Q: The target is a type II toxin-antitoxin system RelE/ParE family toxin from Serratia.

Target sequence: MADIYLTKTFQGFAARERISDATIVKAAREMQHQRYDANLGGCVYKKRIARAGAGKRGGYRVLIVFRDEDRLFFMRGFAKSERENISADELQGLKHLAALYSWSTTGSYGG

Starting minibinder: MEQTIIRFTLPKKYYRKLLKIARKFKNIAELMKYFKENAKDIIREYAKDIKLSEELAAAFLFAKLYEIFFDEKR

Predicted complex (target, then binder):
Amino acid sequence: MADIYLTKTFQGFAARERISDATIVKAAREMQHQRYDANLGGCVYKKRIARAGAGKRGGYRVLIVFRDEDRLFFMRGFAKSERENISADELQGLKHLAALYSWSTTGSYGG
Amino acid sequence: MEQTIIRFTLPKKYYRKLLKIARKFKNIAELMKYFKENAKDIIREYAKDIKLSEELAAAFLFAKLYEIFFDEKR
Repeated sequence: MADIYLTKTFQGFAARERISDATIVKAAREMQHQRYDANLGGCVYKKRIARAGAGKRGGYRVLIVFRDEDRLFFMRGFAKSERENISADELQGLKHLAALYSWSTTGSYGG
Repeated sequence: MEQTIIRFTLPKKYYRKLLKIARKFKNIAELMKYFKENAKDIIREYAKDIKLSEELAAAFLFAKLYEIFFDEKR
């Protein structure tokens, strides 16, 4: 059984975008079966989901998901209509998260 | 095949440490580099407290530090 963890940032995003728990569970299941849009480095993944009942005009939501074994952490999300690109500062933060995981996963944290 | 959703809470002692660190920096990249280089003890302690791997504990702490930094900035 996979555990799903939501950060405070993601919870705010999900509430604002009316993303249901059922939708989150579905995305998590897909991630467990290697269905995601991009690996951003290490255990950090990009996952797109469609809006419920969306046609072409609603587009999709981008979720940033961290995976450790059977645990999935929904770190944040953004809607394409709100933001086409992640800010340089936010991207740098995600790159540091990804590098930390690569560092830990590859043994570079060898302290 | 039930899924469990967990909304995690960071204990106050860790939150206070992260808040003090986040306030020292105006740039997220410098903050994250500082934390990566200086947080080994915090990460190990937190990992033991929540019974998770150090990698996962670090991810939680980095995620929270990220949240604090952008909440402080706006």

A: All structures and binding changes here are computed predictions, not measurements.

Q: The first mutant changes binder Arg44 to Thr in helix 2 and Glu55 to Tyr in helix 3. What happens?

A: The starting design has no reliably predicted placement on the target, so neither residue has contacts to describe. Predicted binding is about the same. The mutant cannot be placed with confidence either, and the starting design remains the parent, the best so far on which new mutations are made.

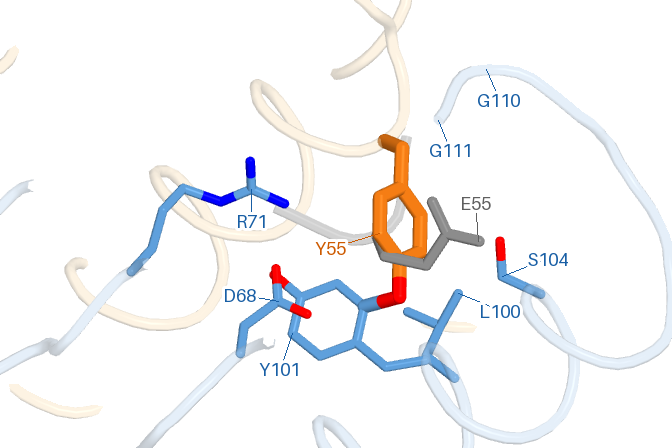
Binder Glu55 to Tyr near target Arg71 and Tyr101, with the old side chain gray, the new one orange and target residues blue. Here and below, any dashes link polar atoms that lie close in one sampled model; a bond that most other predictions lack is treated as absent in the text.

Q: What about Asn27 to Ser in a binder loop, with Glu67 to Asp in helix 3?

A: The old contacts are again unknown. Predicted affinity increases, and this becomes the parent. Ser27 hydrogen-bonds to target Asp89. Asp67 lies against target Thr7 and Thr9, hydrogen-bonding to the backbone of Lys8 and Thr9 and to the Thr9 side chain. A short carboxylate plausibly suits the exposed backbone NH groups where that target helix begins, but either mutation could supply the gain.

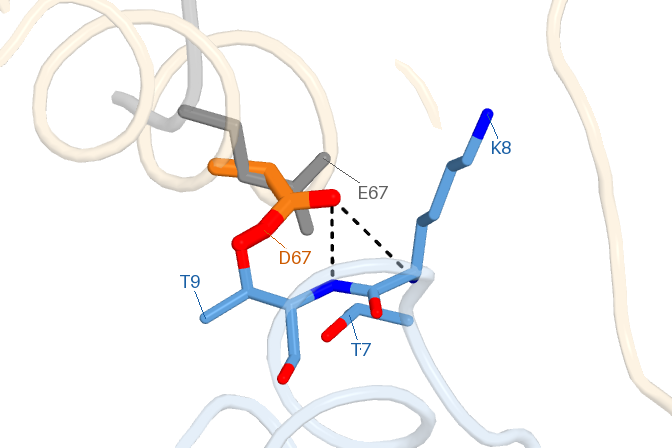
Binder Glu67 to Asp, with target Thr7, Lys8 and Thr9.

Q: And Met32 to Phe with Lys36 to Leu, both in helix 2?

A: Met32 rests on target Gly93 and His96, while Lys36 grazes His96 and Ala99. Predicted affinity hardly moves, so the parent stays. Phe32 keeps only the Gly93 contact and Leu36 meets target Leu100, perhaps an even trade.

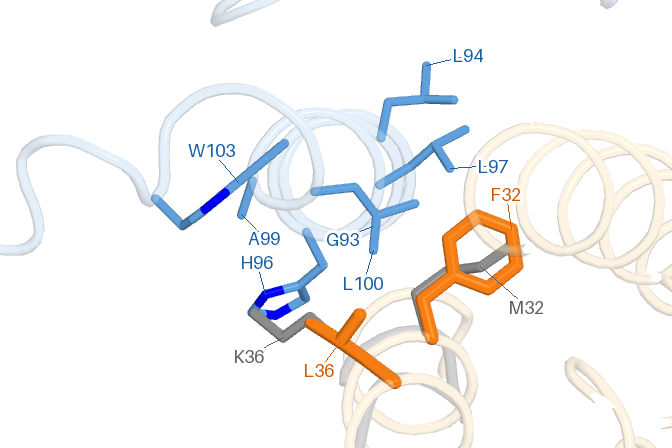
Binder Met32 to Phe and Lys36 to Leu, with target Gly93, His96 and Leu100.

Q: What does Gln3 to Asn do, near the binder's N-terminus?

A: Gln3 touches target Ile4 and Val25 and hydrogen-bonds to Gln32. The mutation is computed to be neutral and is not kept. Asn3 preserves the packing and bonds instead to target Arg29 and the Ala2 backbone, while binder Met1 loses its backbone bond to Arg29. These changes may cancel.

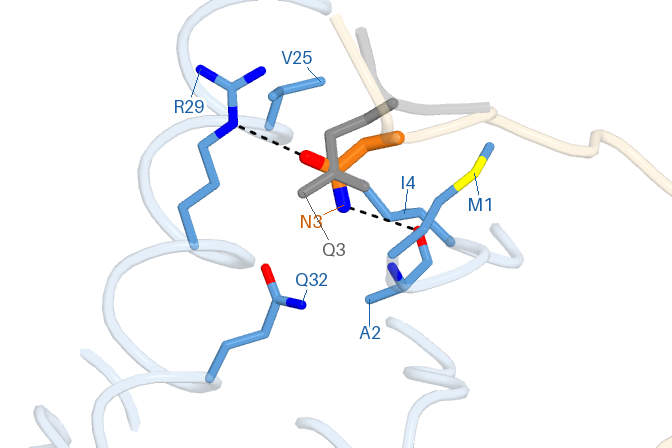
Binder Gln3 to Asn, with target Ala2, Arg29 and Gln32.

Q: How about Arg7 to Lys together with Asp67 to Ser?

A: Arg7, in a loop, contacts target Leu6 and Gln11 and forms a salt bridge with Asp21; Asp67 holds target Thr7 through Thr9. Predicted binding is weaker, and the pair is dropped. The binder's placement becomes uncertain. Disturbing two polar anchors at once may be the cause, though their effects cannot be separated.

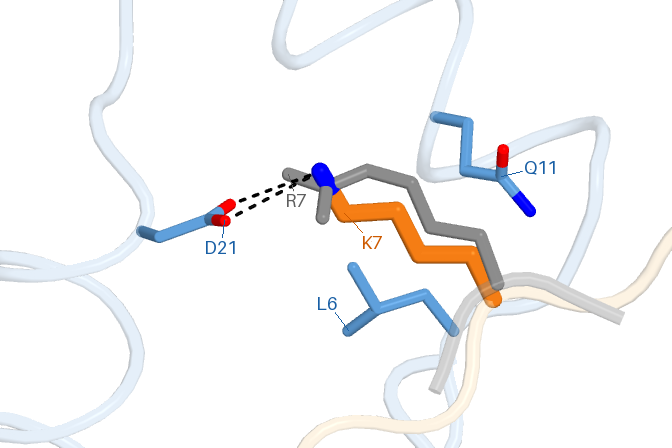
Binder Arg7 to Lys, with target Leu6, Gln11 and Asp21.

Q: What follows from Met1 to His at the terminus and Ile28 to Leu in helix 2?

A: The Met1 backbone bonds to target Arg29. Ile28 touches target Asp89 and Glu90, and its backbone bonds to Asp89. The pair is computed to be favorable and is carried forward. Both backbone bonds persist, and Leu28 now sits against target Glu90 and Gly93. Leucine's shape may fit that helix better, but His1 could also contribute.

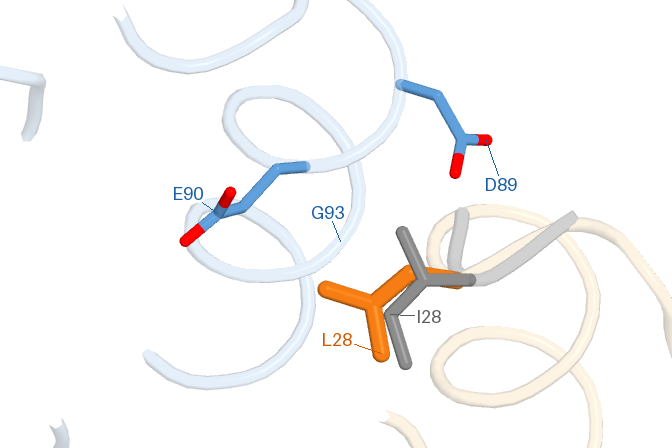
Binder Ile28 to Leu, with target Asp89, Glu90 and Gly93.

Q: Suppose Gln3 to Asn comes with Phe70 to Leu in helix 3?

A: In this parent, Gln3 contacts target Ile4 and Arg29 and bonds to Gln32, while Phe70 leans on target Arg76 and Glu90. Predicted binding is stronger, giving a new parent. Asn3 again bonds to target Arg29 and the Ala2 backbone, and Leu70 touches only Arg76. Asn3 alone is neutral in the earlier parent, which hints at Leu70 or the combination, but the contacts offer no clear explanation.

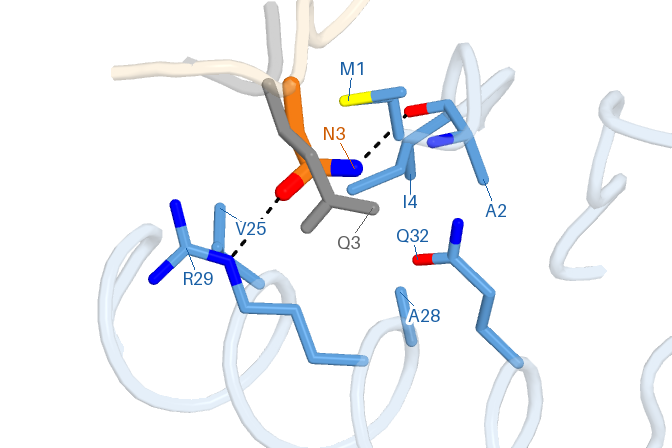
Binder Gln3 to Asn, with target Ala2, Ile4, Val25 and Arg29.

Q: What about Glu2 to Ser with Lys36 to Leu?

A: Glu2, in the terminal loop, only brushes target Met1, and Lys36 rests on target Leu100. Predicted affinity is essentially unchanged, so neither is kept. Ser2 stays marginal, Leu36 adds target His96, and binder Phe62 picks up target Leu94. Added contacts do not necessarily improve a prediction.

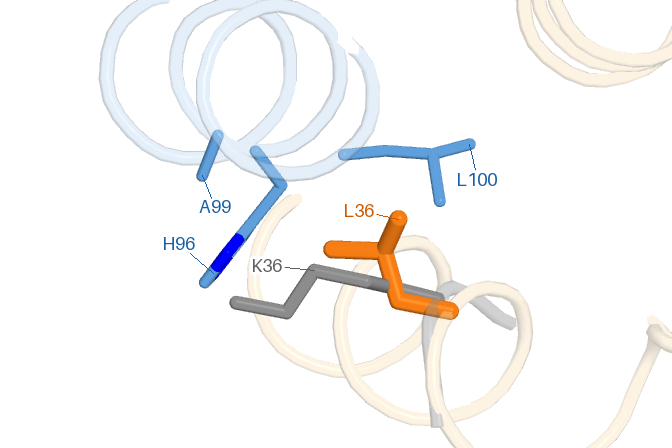
Binder Lys36 to Leu, with target His96, Ala99 and Leu100.

Q: And Phe62 to Lys, in helix 3?

A: Phe62 nestles against target His96, Leu97 and Leu100. Predicted affinity decreases sharply, and the parent stands. Lys62 still reaches both leucines and even hydrogen-bonds to the Leu97 backbone. The likely problem is that a charged amine replaces an aromatic ring in a largely hydrophobic patch, where the bond cannot repay the cost of shedding water.

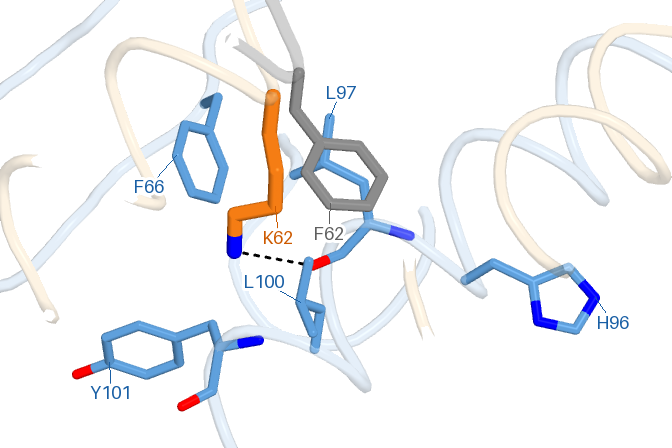
Binder Phe62 to Lys, with target His96, Leu97 and Leu100.

Q: How does Phe60 to Ile fare, in the same helix?

A: Phe60 contacts Tyr5 and Phe73 on the target's strands. Predicted affinity increases, and Ile60 joins the parent. It touches only Tyr5, while binder Ala63 now meets Phe73. A smaller hydrophobic side chain may let the helix settle more comfortably against the sheet.

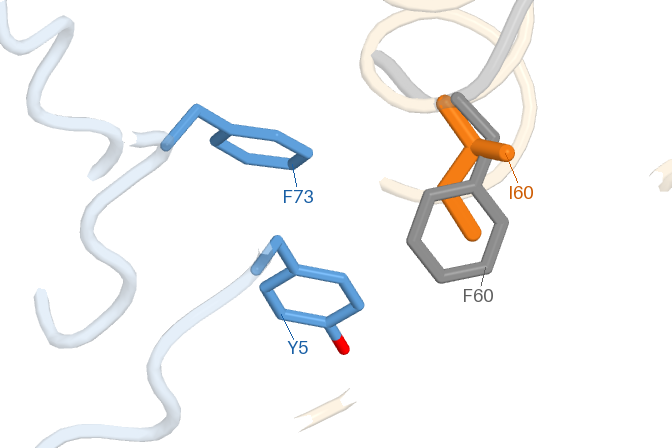
Binder Phe60 to Ile, with target Tyr5 and Phe73.

Q: What about Tyr66 to Leu, further along helix 3?

A: Tyr66 lies against target Met75, Arg76 and Leu94 and hydrogen-bonds to Glu90. The mutation is computed to be highly unfavorable and is discarded. Leu66 touches only target Gly93, and the binder shifts. Its Ser27 and Leu28 lose their bonds to target Asp89, although new contacts form elsewhere. Leucine lacks tyrosine's reach and hydroxyl, which probably help position the binder.

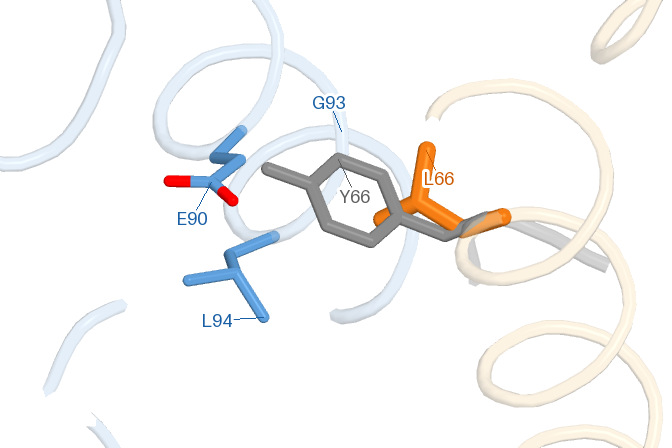
Binder Tyr66 to Leu, with the old binder overlaid on the new pose, near target Glu90, Gly93 and Leu94.

Q: And Ile60 to Phe combined with Tyr66 to Arg?

A: Ile60 touches target Tyr5, and Tyr66 has the contacts just described. Predicted binding is much weaker, so the parent stays. The binder shifts again and loses those Asp89 bonds, with Phe60 now against the target's Phe66, Phe73 and Met75. Arg66 forms a salt bridge with target Glu90 but sits near the positive Arg76. Repulsion and lost ring packing may both matter, as may undoing the gain at position 60.

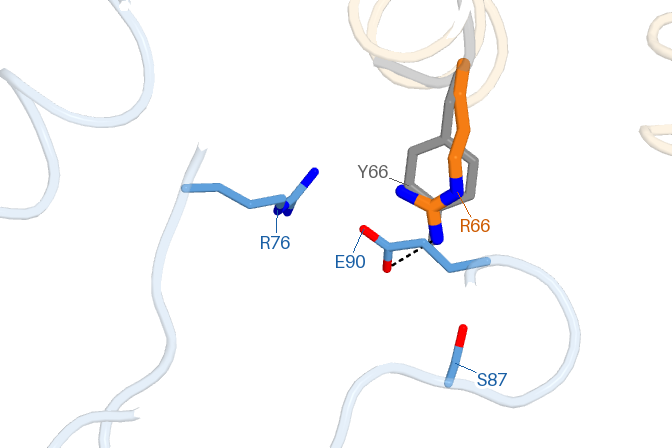
Binder Tyr66 to Arg, with the old binder overlaid on the new pose, near target Arg76 and Glu90.

Q: What does Phe8 to Pro do, in the loop after the binder's strand?

A: Phe8 contacts target Tyr5, Leu6 and Thr7. Predicted binding is stronger, and this mutant becomes the parent. Pro8 only skims Tyr5 and Leu6, and other contacts disappear, including that of binder Leu70 with target Arg76. The contacts do not explain the gain; proline might stiffen the loop in a useful shape.

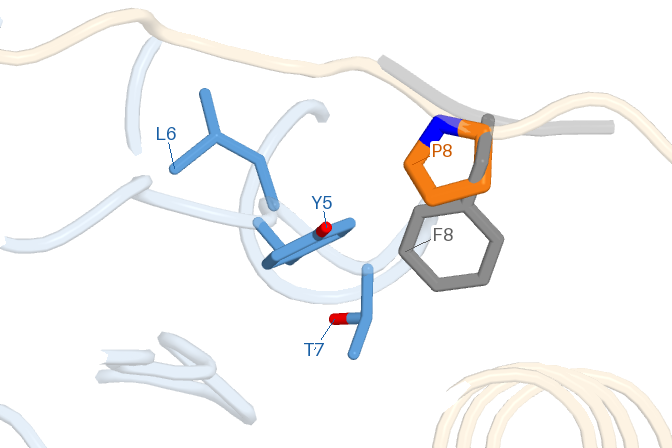
Binder Phe8 to Pro, with target Tyr5, Leu6 and Thr7.

Q: How about Glu55 to Asp with Asp67 to Val?

A: Glu55 rests on target Tyr101, while Asp67 touches target Thr7 and Lys8 and bonds to Lys8 and Thr9. Predicted affinity decreases steeply, and neither is kept. Asp55 forms a salt bridge with target Arg71 but approaches the negative Asp68. Val67 touches Thr9 without hydrogen bonds, and binder Ser27 and Leu28 lose their bonds to target Asp89. Losing the polar group at 67 is a plausible cause, though Asp55 may share responsibility.

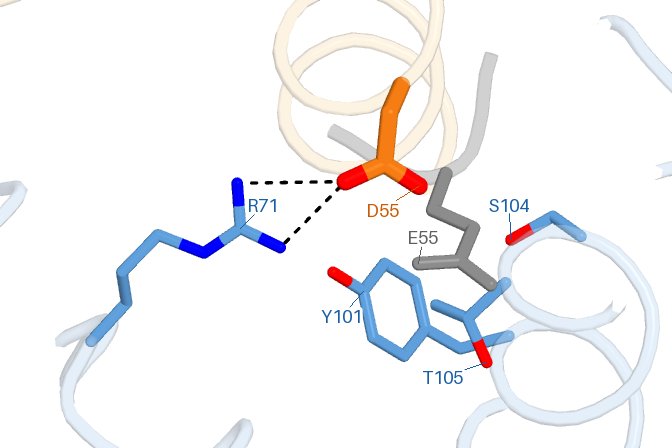
Binder Glu55 to Asp, with target Arg71 and Tyr101.

Q: And Ala29 to Leu, in helix 2?

A: Ala29 touches target Gln92, and its backbone bonds to Asp89. The mutation is computed to be unfavorable, so alanine stays. Leu29 keeps both contacts and adds target Gly93 and His96, but binder Lys36 loses a hydrogen bond to His96. The extra bulk may disturb how the two helices meet.

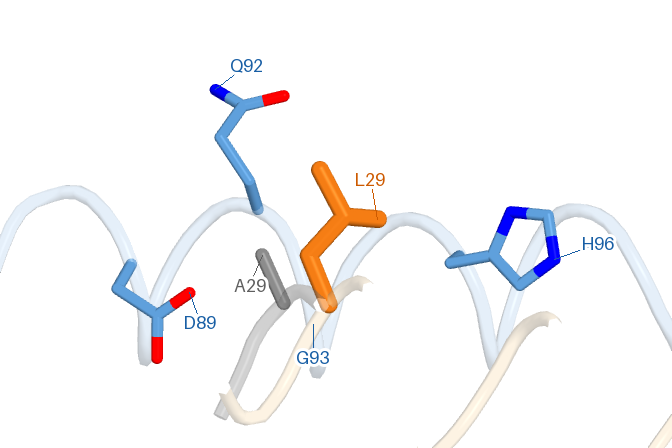
Binder Ala29 to Leu, with target Asp89, Gln92, Gly93 and His96.

Q: What happens with Arg7 to Tyr and Asp67 to Ser?

A: Arg7 contacts target Leu6 and Gln11 and pairs with Asp21; Asp67 bonds to target Lys8 and Thr9. Predicted binding is about level, and the parent is retained. Tyr7 keeps the packing without the salt bridge, while Ser67 preserves the hydrogen bonds. In this combination, a small hydroxyl side chain seems able to stand in for aspartate.

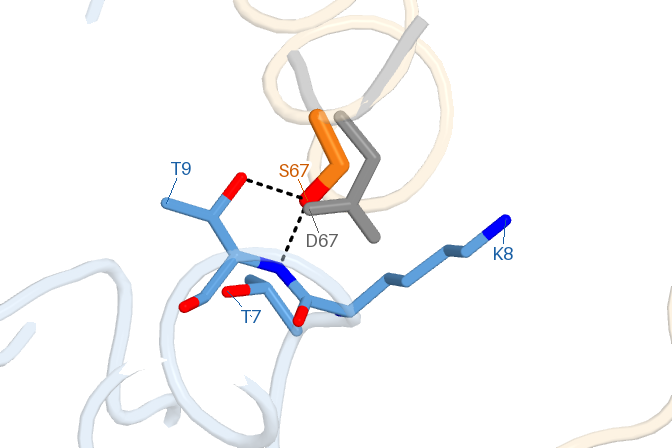
Binder Asp67 to Ser, with target Thr7, Lys8 and Thr9.

Q: What about Asn3 to Asp with Asp67 to Tyr?

A: Asn3 touches target Ile4 and Val25 and bonds to Arg29, Gln32 and the Ala2 backbone. Asp67 caps the target helix at Lys8 and Thr9. The pair is computed to be strongly unfavorable and is dropped. No dependable placement emerges. Tyrosine may be too large for the cap, but the new charge at position 3 could also hurt.

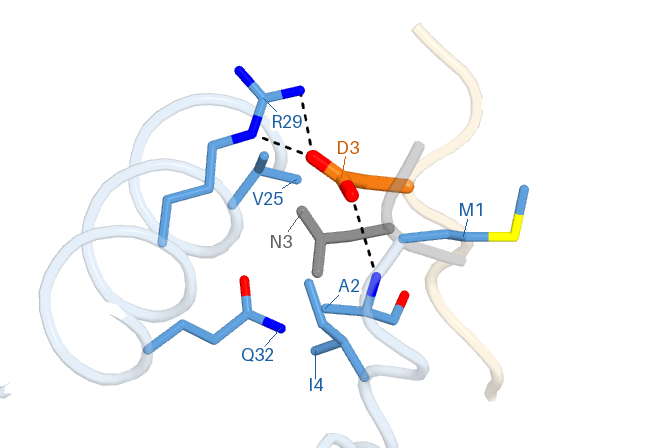
Binder Asn3 to Asp, with target Ala2, Arg29 and Gln32.

Q: And Ser53 to Ala with Asp67 to Ser?

A: Ser53, in a loop, makes only glancing contact with target Arg71, and Asp67 forms the same cap. Predicted binding is far weaker, so the parent stays. The complex is too uncertain for contacts to explain why. Since Ser67 is tolerated alongside Tyr7, the cause may be Ala53 or the combination.

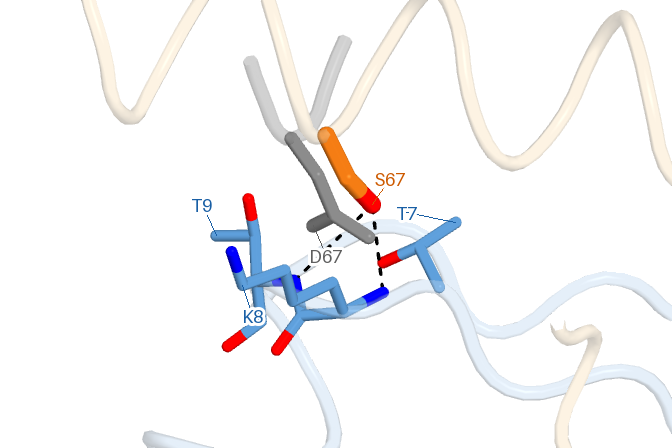
Binder Asp67 to Ser, with target Thr7, Lys8 and Thr9.

Q: Which design is best overall?

A: It is the parent carrying Met1 to His, Gln3 to Asn, Phe8 to Pro, Asn27 to Ser, Ile28 to Leu, Phe60 to Ile, Glu67 to Asp and Phe70 to Leu. Its predicted binding is far stronger than the starting design's, and its interface is confidently modelled.

Final sequence: HENTIIRPTLPKKYYRKLLKIARKFKSLAELMKYFKENAKDIIREYAKDIKLSEELAAAILFAKLYDIFLDEKR

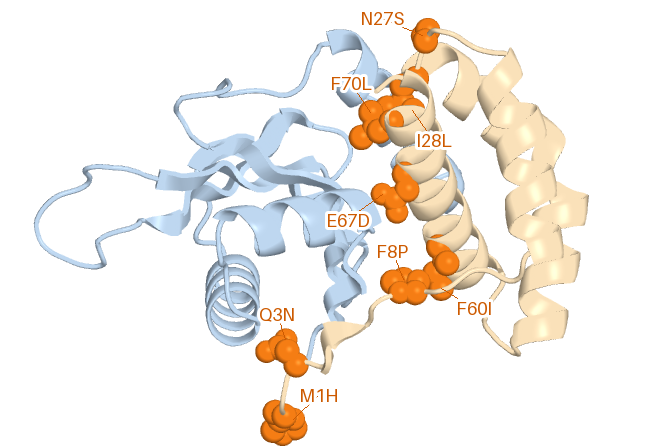
The final complex, with the target pale blue, the binder pale orange and side chains that differ from the start as orange spheres.

Q: What does this target want from a binder?

A: The predictions favor aromatic residues at binder positions 62 and 66: phenylalanine against target Leu97 and Leu100, and tyrosine spanning target Met75, Arg76 and Leu94 while bonding to Glu90. They prefer isoleucine to phenylalanine at 60, and proline to phenylalanine at 8. Position 67 appears to suit a short hydrogen-bond acceptor facing target Lys8 and Thr9, most consistently aspartate, though it is never mutated alone.

In the model, binder Thr4 through Ile6 pair with the target strand at Ile4 through Leu6, flanked by polar contacts from binder Asn3 and Arg7. Binder Ser27 and the backbone of Leu28 and Ala29 hold target Asp89.

The predictions argue against lysine at 62, losing the tyrosine at 66, added bulk at 29 and, less certainly, nonpolar or large side chains at 67.